# Fitting a nanobody to a Moraxella winged helix-turn-helix protein

The target is a winged helix-turn-helix domain-containing protein from Moraxella, possibly just one domain of it. The binder is a 126-residue nanobody.

Target sequence: MNNKQSNQITHADAVMAELAKGRHISYREMIIELGINHPKDIILKLRKAGQPIERYRVNHANGKHHYNFYLA

Starting nanobody: QVQLVESGGGLVQAGDSLRLSCAASGRTRLIGYIAWFRQAPGKEREFVAAINWRDGNTYYADSVRGRFTISKDNAKNTVNLRMNSLKSEDTAIYYCAAVFYITPNALRNEELYHYWGQGTQVTVSS

Predicted structure:
């Protein structure tokens, strides 16, 4: 199945399902695996809905970093 | 983070009524919805009804609309399914399930629910 969910499943539903499984997920994974163009908006929406989503920084050898998100 | 325990199943005659209960414990303040699903032998599990934990809005499958009523007892953190006018087609294992966040259009999608009870058997004899 490609990155699109059924008509009845939104991007917020998909991200919440991954977090609820205990997965730590990055913006890149949300983009590539779930087909989400604006993952920051999805995280904001879920936090506003009261979900305790936390993040931590992962530093790379090249000086770049990313964040992983999880359900605390 | 949420535990669910169903009760109230049993053997009844067609036309009878039965009440199922789903007791929730744990991080219940984060619950968005509680839903009932059912699975008859040899069939896929299907959505029955759901209730929004916070505002009490209810949702029903067409096959049970008018016969089943879902409600929440806030004092006991319990969701009830009152089943009237039972038919043999209602014979199934009934499961309650919980989700912290789901959009209403996705309520029927069982794969989005993360916490499940063990199920309670309802058998309706003709």
């Amino acid at each position: 199945m490609n990155n699109k969910q059924s008509n009845q499943i939104t991007h917020a539903d998909a991200v919440m399902a991954e977090l609820a499984k205990g997965r730590h997920i990055s913006y890149r994974e949300m983009i590539i695996e779930l087909g989400i163009n604006h993952p920051k908006d999805i995280i904001l929406k879920l936090r506003k809905a009261g979900q305790p989503i936390e993040r931590y920084r992962v530093n790379h050898a090249n000086g770049k970093h990313h964040y992983n998100f999880y359900l605390a | 983070q949420v535990q669910l325990v169903e009760s109230g199943g049993g053997l009844v005659q067609a036309g009878d009524s039965l009440r199922l209960s789903c007791a929730a414990s744990g991080r219940t303040r984060l619950i968005g919805y509680i839903a009932w699903f059912r699975q008859a032998p040899g069939k896929e599990r299907e959505f029955v009804a759901a209730i929004n934990w916070r505002d009490g809005n209810t949702y029903y499958a067409d096959s049970v609309r008018g016969r089943f009523t879902i409600s929440k007892d806030n004092a006991k953190n319990t969701v009830n399914l009152r089943m009237n006018s039972l038919k043999s087609e209602d014979t199934a294992i009934y499961y309650c399930a919980a989700v912290f966040y789901i959009t209403p259009n996705a309520l029927r999608n069982e794969e989005l629910y993360h916490y499940w009870g063990q199920g309670t058997q309802v058998t309706v004899s003709s």

The target site has a helical part, including A12, D13, M16, A17, A20, K21, L46 and A49, bordered by loop residues such as Q8, I9, T10, Q51 and P52 and the strand residue L71. Numbering is sequential along each chain and follows no antibody scheme.

All structures and binding effects here come from computed models of the complex, and none is measured. Each mutant is made from, and compared with, the best nanobody so far, called the working design. At the start, that design has no reliably predicted position on the target.

## 1. F100A

F100 lies in CDR3, the nanobody's third binding loop, with no contacts we can assign. Suppose we introduce F100A: what happens to binding?

Prediction: Binding decreases. The mutant cannot be placed reliably either. Alanine removes a large hydrophobic ring, so side-chain bulk may matter here.

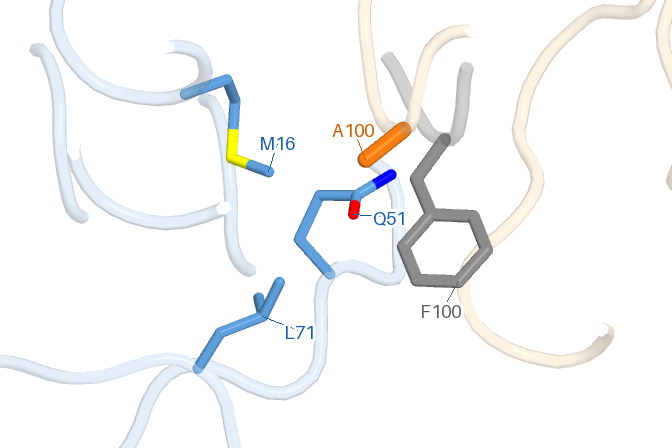
F100A, with the old side chain in gray, the new one in orange, and target M16, Q51 and L71 in blue. The close-ups each come from a single predicted structure, whose polar contacts are dashed; a bond that most other predictions lack is treated as absent in the text.

## 2. Y101E and N109Y

Both replacements fall in CDR3, at positions whose partners are unknown. How should this mutant rank against the working design?

Prediction: Below it. The placement remains uncertain, and we cannot separate the effect of trading a ring for a charge at 101 from that of adding a ring at 109.

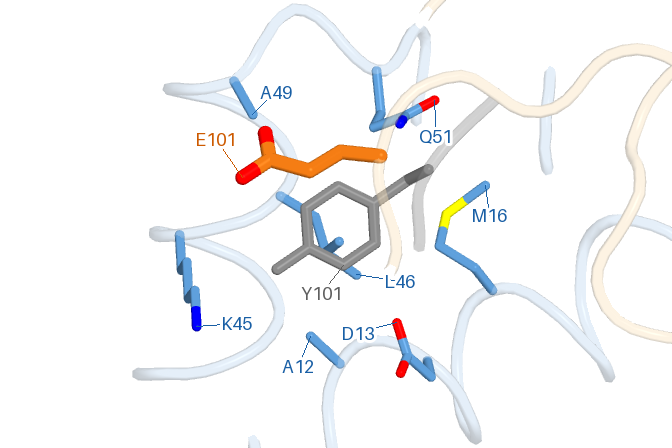
Y101E, with target residues including D13, M16, L46 and A49.

## 3. F100Y

Tyrosine adds a hydroxyl to the ring of nanobody F100. Would F100Y count as an affinity-maturing change?

Prediction: No, affinity stays about flat. The hydroxyl seems tolerated, though there is no dependable structure to show why.

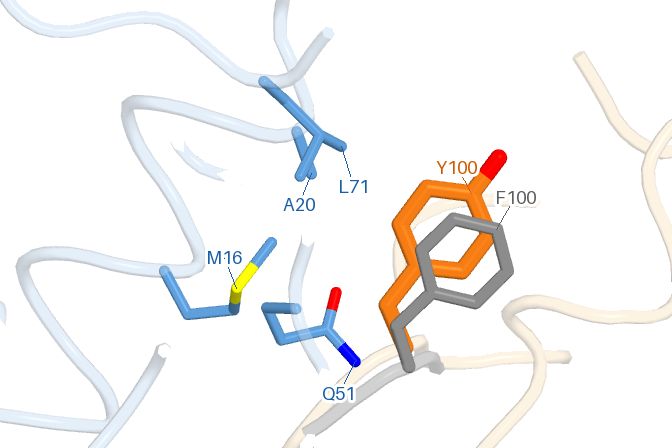
F100Y, with target M16, A20, Q51 and L71.

## 4. F100L

Leucine keeps position 100 hydrophobic but gives up the ring. What happens to binding with F100L?

Prediction: Binding stays roughly put. The nanobody still has no settled position, and the starting sequence remains the working design.

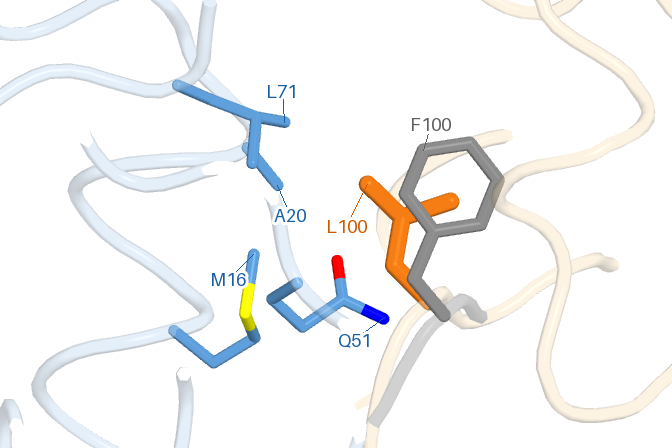
F100L, with target M16, A20, Q51 and L71.

## 5. N109H

N109H exchanges a CDR3 amide with no assignable contacts for an imidazole ring. Where should this mutant rank?

Prediction: Above the working design, so N109H is carried forward. The complex is now modelled with confidence, and H109 rests against target Q5 and I9. Its flat ring plausibly offers this end of the target more packing surface than asparagine does.

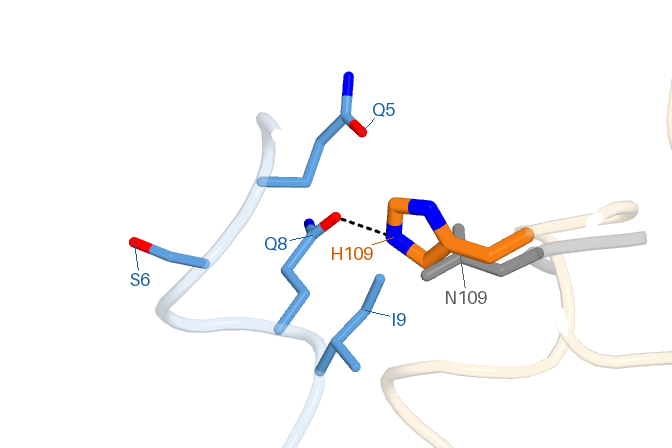
N109H, with target Q5, S6, Q8 and I9.

## 6. L30S and E111Y

In CDR1, L30 lies against target P52, while E111 in CDR3 only grazes target K4 and I9. Would L30S with E111Y mature affinity?

Prediction: No, it erodes affinity sharply, and the reliable placement is lost. Serine may give up a hydrophobic contact with the proline, or tyrosine may be too bulky; the pair cannot tell us which.

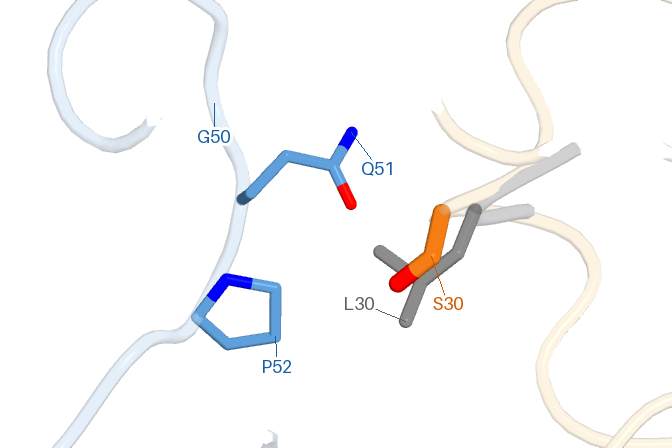
L30S, with target G50, Q51 and P52.

## 7. N105S

N105 in CDR3 just brushes target Q8. If we introduce N105S, what happens to binding?

Prediction: Binding increases, and N105S is kept. S105 contacts target Q5 and hydrogen-bonds to the backbone of Q8, while nanobody Y101 gains contact with target Q51. The shorter polar side chain probably lets the two loops sit closer.

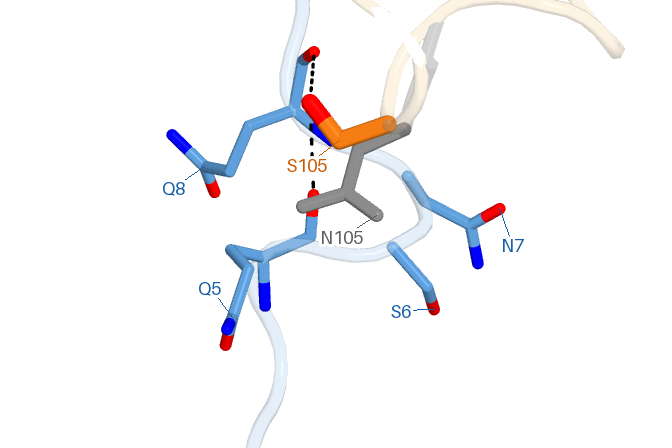
N105S, with target Q5, S6, N7 and Q8.

## 8. F100V

Nanobody F100 now presses against target M16 and L71, and its backbone hydrogen-bonds to target Q51. How should F100V rank?

Prediction: Far below the working design, with no trustworthy placement. Valine is hydrophobic, but short and branched next to the backbone. Since alanine also loses ground while leucine and tyrosine do not, this position probably needs reach.

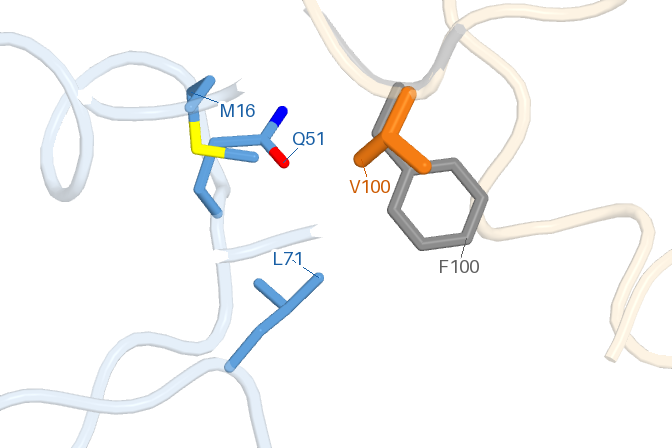
F100V, with target M16, Q51 and L71.

## 9. R27I and Y101L

R27 in CDR1 hydrogen-bonds to the backbone of target A72, and Y101 in CDR3 nestles among target A12, M16, L46, A49 and Q51. Would R27I with Y101L mature affinity?

Prediction: No, affinity falls steeply, and the complex becomes uncertain. An isoleucine side chain cannot hydrogen-bond, and leucine lacks tyrosine's broad face. Either loss could be responsible.

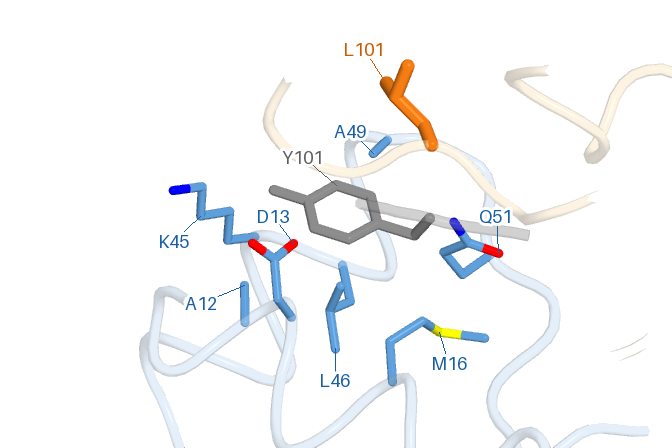
Y101L, with target residues including A12, M16, L46 and A49.

## 10. F100L and H114A

In CDR3, F100 touches target M16 and L71. H114 lies against target A17, A20 and K21 and hydrogen-bonds to the A17 backbone. What happens to binding with F100L and H114A together?

Prediction: Binding increases greatly, and both replacements join the working design. L100 meets target M16 and A20 and keeps the backbone hydrogen bond to Q51, while A114 sits against target A20. Nanobody L112 gains contact with target A17, and Y101 loses its contact with target Q51.

Smaller side chains may let CDR3 settle closer to this alanine-rich helix face. F100L alone is neutral in the starting sequence, but the background has changed, so we cannot hand the credit to H114A.

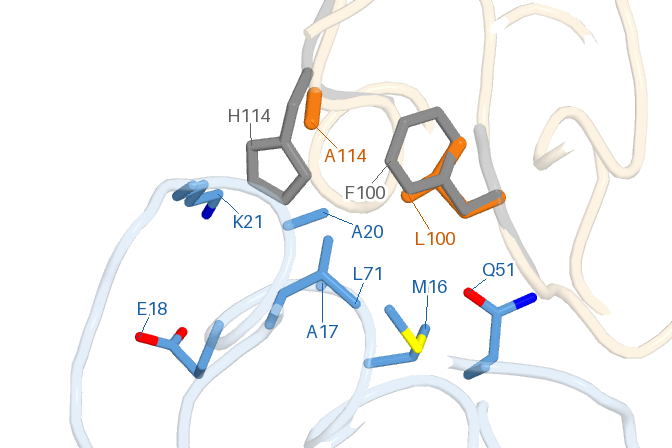
F100L and H114A, with target residues including M16, A17, A20 and K21.

## 11. R54K

R54 in CDR2 makes only glancing contact with target Q51, and lysine preserves its charge. Where should R54K rank?

Prediction: About level with the working design, which keeps R54. K54 has no lasting contact with the target, suggesting a peripheral position.

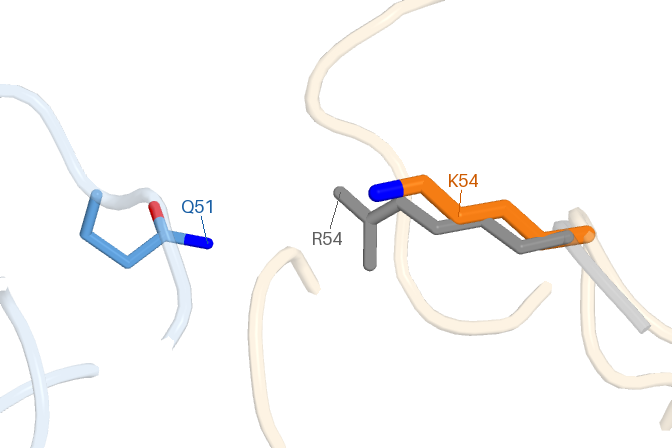
R54K, with target Q51.

## 12. H109I

Nanobody H109 currently leans on target I9 and hydrogen-bonds to the backbone of N7. Would H109I mature affinity?

Prediction: No, it erodes affinity. I109 still touches target I9 but cannot make the hydrogen bond, and nanobody L112 loses contact with target A17. Hydrophobic packing alone appears to be less useful beside this loop's polar backbone.

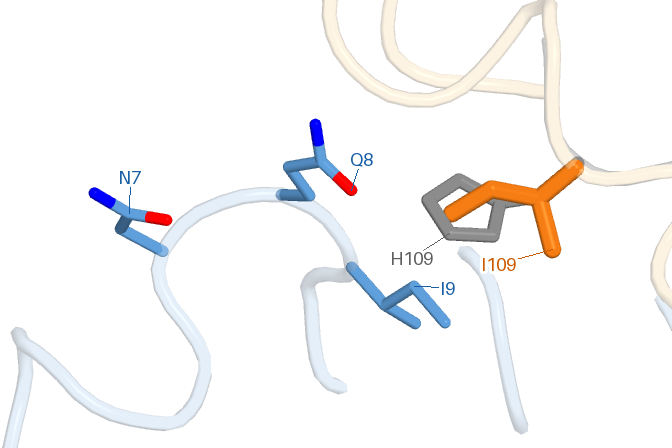
H109I, with target N7, Q8 and I9.

## 13. I102V

I102 in CDR3 scarcely reaches target D13. What happens to binding if I102V trims it by one carbon?

Prediction: Binding stays about the same, and I102 remains. V102 packs against target D13, while nanobody S105 gains contact with target S6 and loses its hydrogen bond to the Q8 backbone. These small shifts may cancel.

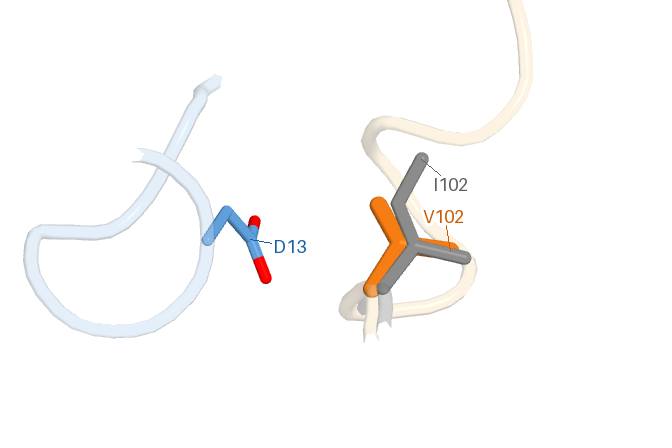
I102V, with target D13.

## 14. L30M and I102T

Nanobody L30 rests on target P52, and I102 grazes target D13. How should a mutant with L30M and I102T rank?

Prediction: Far below the working design. Both new residues gain something: M30 reaches target L71 as well as P52, and T102 hydrogen-bonds to target D13. Yet nanobody T103 loses its packing and hydrogen bond with target T10, and S105 loses its bond to the target Q8 backbone. The new contacts may pull CDR3 out of position, though neither replacement can be singled out.

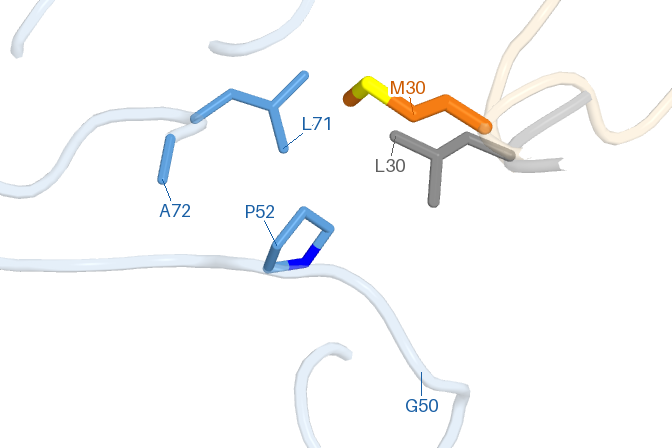
L30M, with target G50, P52, L71 and A72.

## 15. G32A

G32 in CDR1 has no consistent contact with the target. Would G32A be an affinity-maturing change?

Prediction: Yes, it matures affinity and is carried forward. A32 makes no consistent contact either, but nearby L30 gains a backbone hydrogen bond to target Q51. Alanine restricts the backbone more than glycine, so it may hold CDR1 in a useful shape.

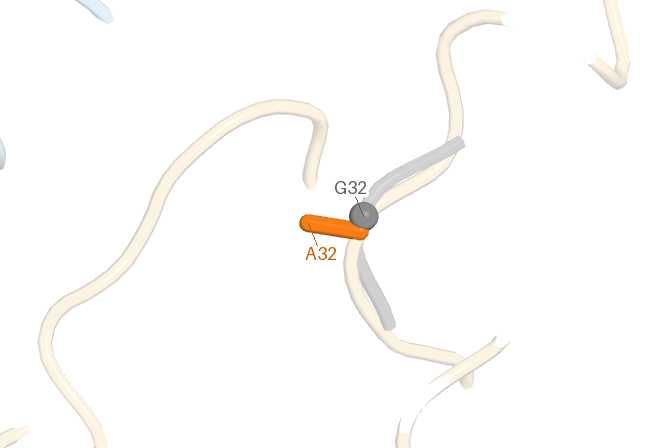
G32A, with no target residue near enough to draw.

## 16. I102K and A106H

Within CDR3, I102 lightly touches target D13 and A106 sits against target I9. What happens to binding with I102K and A106H?

Prediction: Binding decreases sharply, and the nanobody can no longer be placed reliably. Lysine could in principle pair with the aspartate, but its length, or histidine's bulk beside I9, may disrupt the fit.

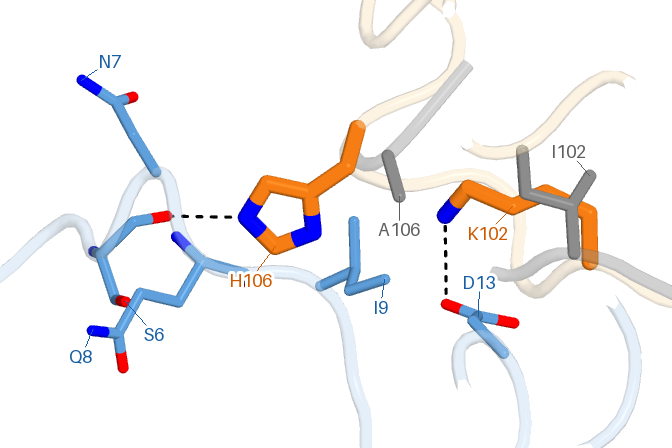
A106H and I102K, with target S6, N7, Q8, I9 and D13.

## 17. L100F

Nanobody L100 contacts target M16 and A20, with a backbone hydrogen bond to Q51. Where should L100F, which restores the original residue, rank?

Prediction: Below the working design. F100 keeps target M16 and the Q51 bond but trades A20 for L71. Nanobody L30 and E111 lose their backbone hydrogen bonds to target Q51 and K21, respectively, and Y115 loses contact with target A20.

This isolates a benefit of leucine in the present background, although the two residues tie in the starting one. The ring probably fits less well once the surrounding interface has formed.

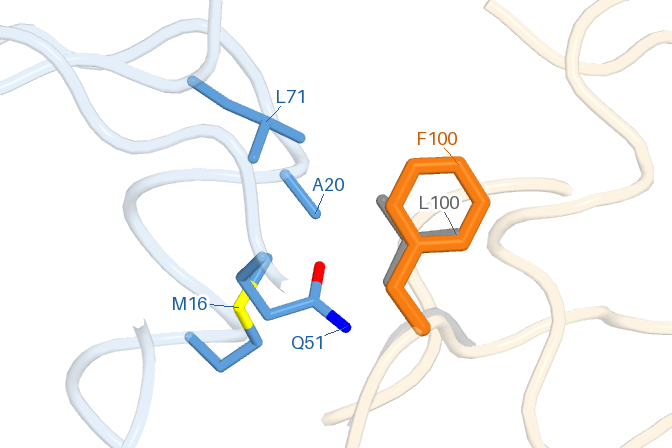
L100F, with target M16, A20, Q51 and L71.

## 18. Y101W

Nanobody Y101 lies among target A12, D13, M16, L46 and A49. Would the larger ring of Y101W mature affinity?

Prediction: No, it erodes affinity. W101 keeps those partners, reaches target K45 and hydrogen-bonds to D13, but nanobody L30 loses its backbone bond to target Q51. The extra bulk may shift the nanobody enough to outweigh the local gains.

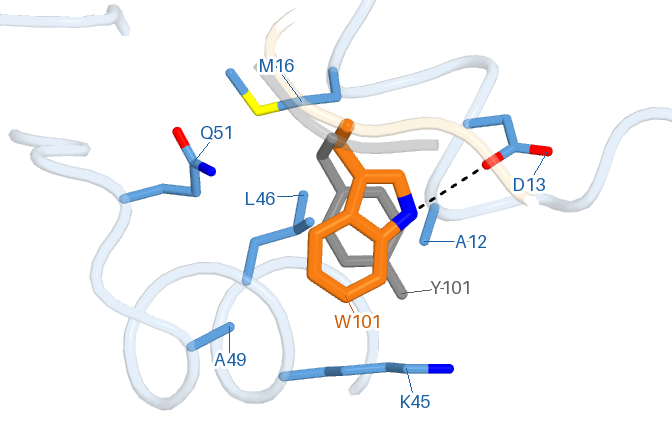
Y101W, with target residues including D13, M16, K45 and L46.

## 19. I102V

Nanobody I102 still only skims target D13. With A32 now in the working design, what does I102V do to binding?

Prediction: Binding again stays about put, and I102 is retained. V102 also hardly touches D13, so isoleucine's extra carbon seems to matter little.

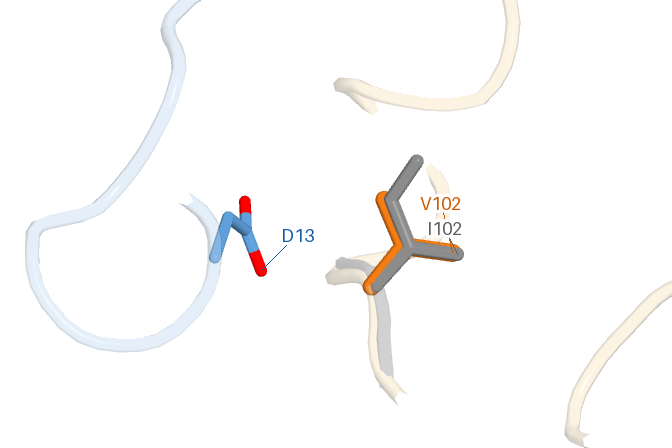
I102V, with target D13.

## What the target asks of a binder

The best design carries G32A, F100L, N105S, N109H and H114A. It is predicted to bind far better than the starting nanobody, with a confidently modelled interface.

Final sequence: QVQLVESGGGLVQAGDSLRLSCAASGRTRLIAYIAWFRQAPGKEREFVAAINWRDGNTYYADSVRGRFTISKDNAKNTVNLRMNSLKSEDTAIYYCAAVLYITPSALRHEELYAYWGQGTQVTVSS

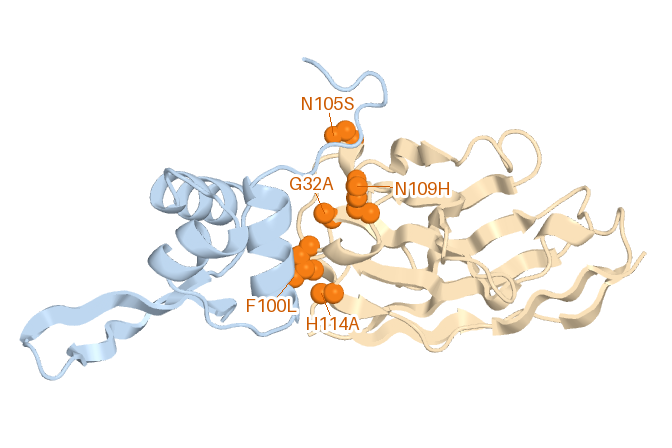
The whole final complex, with the target pale blue, the nanobody pale orange, and side chains that differ from the start as orange spheres.

The predictions favor a closely sized hydrophobic core in CDR3. Leucine at 100 covers target M16 and A20, and tyrosine at 101 occupies the patch around target A12, M16, L46 and A49. Nanobody L112, A114 and Y115 extend the packing along the helix, although A114 is never tested alone.

Along the target's N-terminal loop, the models favor histidine at 109, which joins A106 against target I9, and a small polar serine at 105, although serine's contacts are not prominent in the final model. Nanobody T103 packs against target T10 and hydrogen-bonds to D13, while the E111 backbone bonds to target K21. In CDR1, R27 bonds to the backbone of target A72 and L30 engages target Q51 and P52, apparently helped by alanine at 32.

The predictions argue against short side chains at 100, or phenylalanine there in the final setting, and against tryptophan at 101 and isoleucine at 109. Position 102 tolerates valine; threonine and lysine there fare poorly, but each is tested only in a pair. Above all, the models favor preserving the fit of the whole interface, since a replacement that adds contacts of its own can still lower predicted binding when contacts elsewhere give way.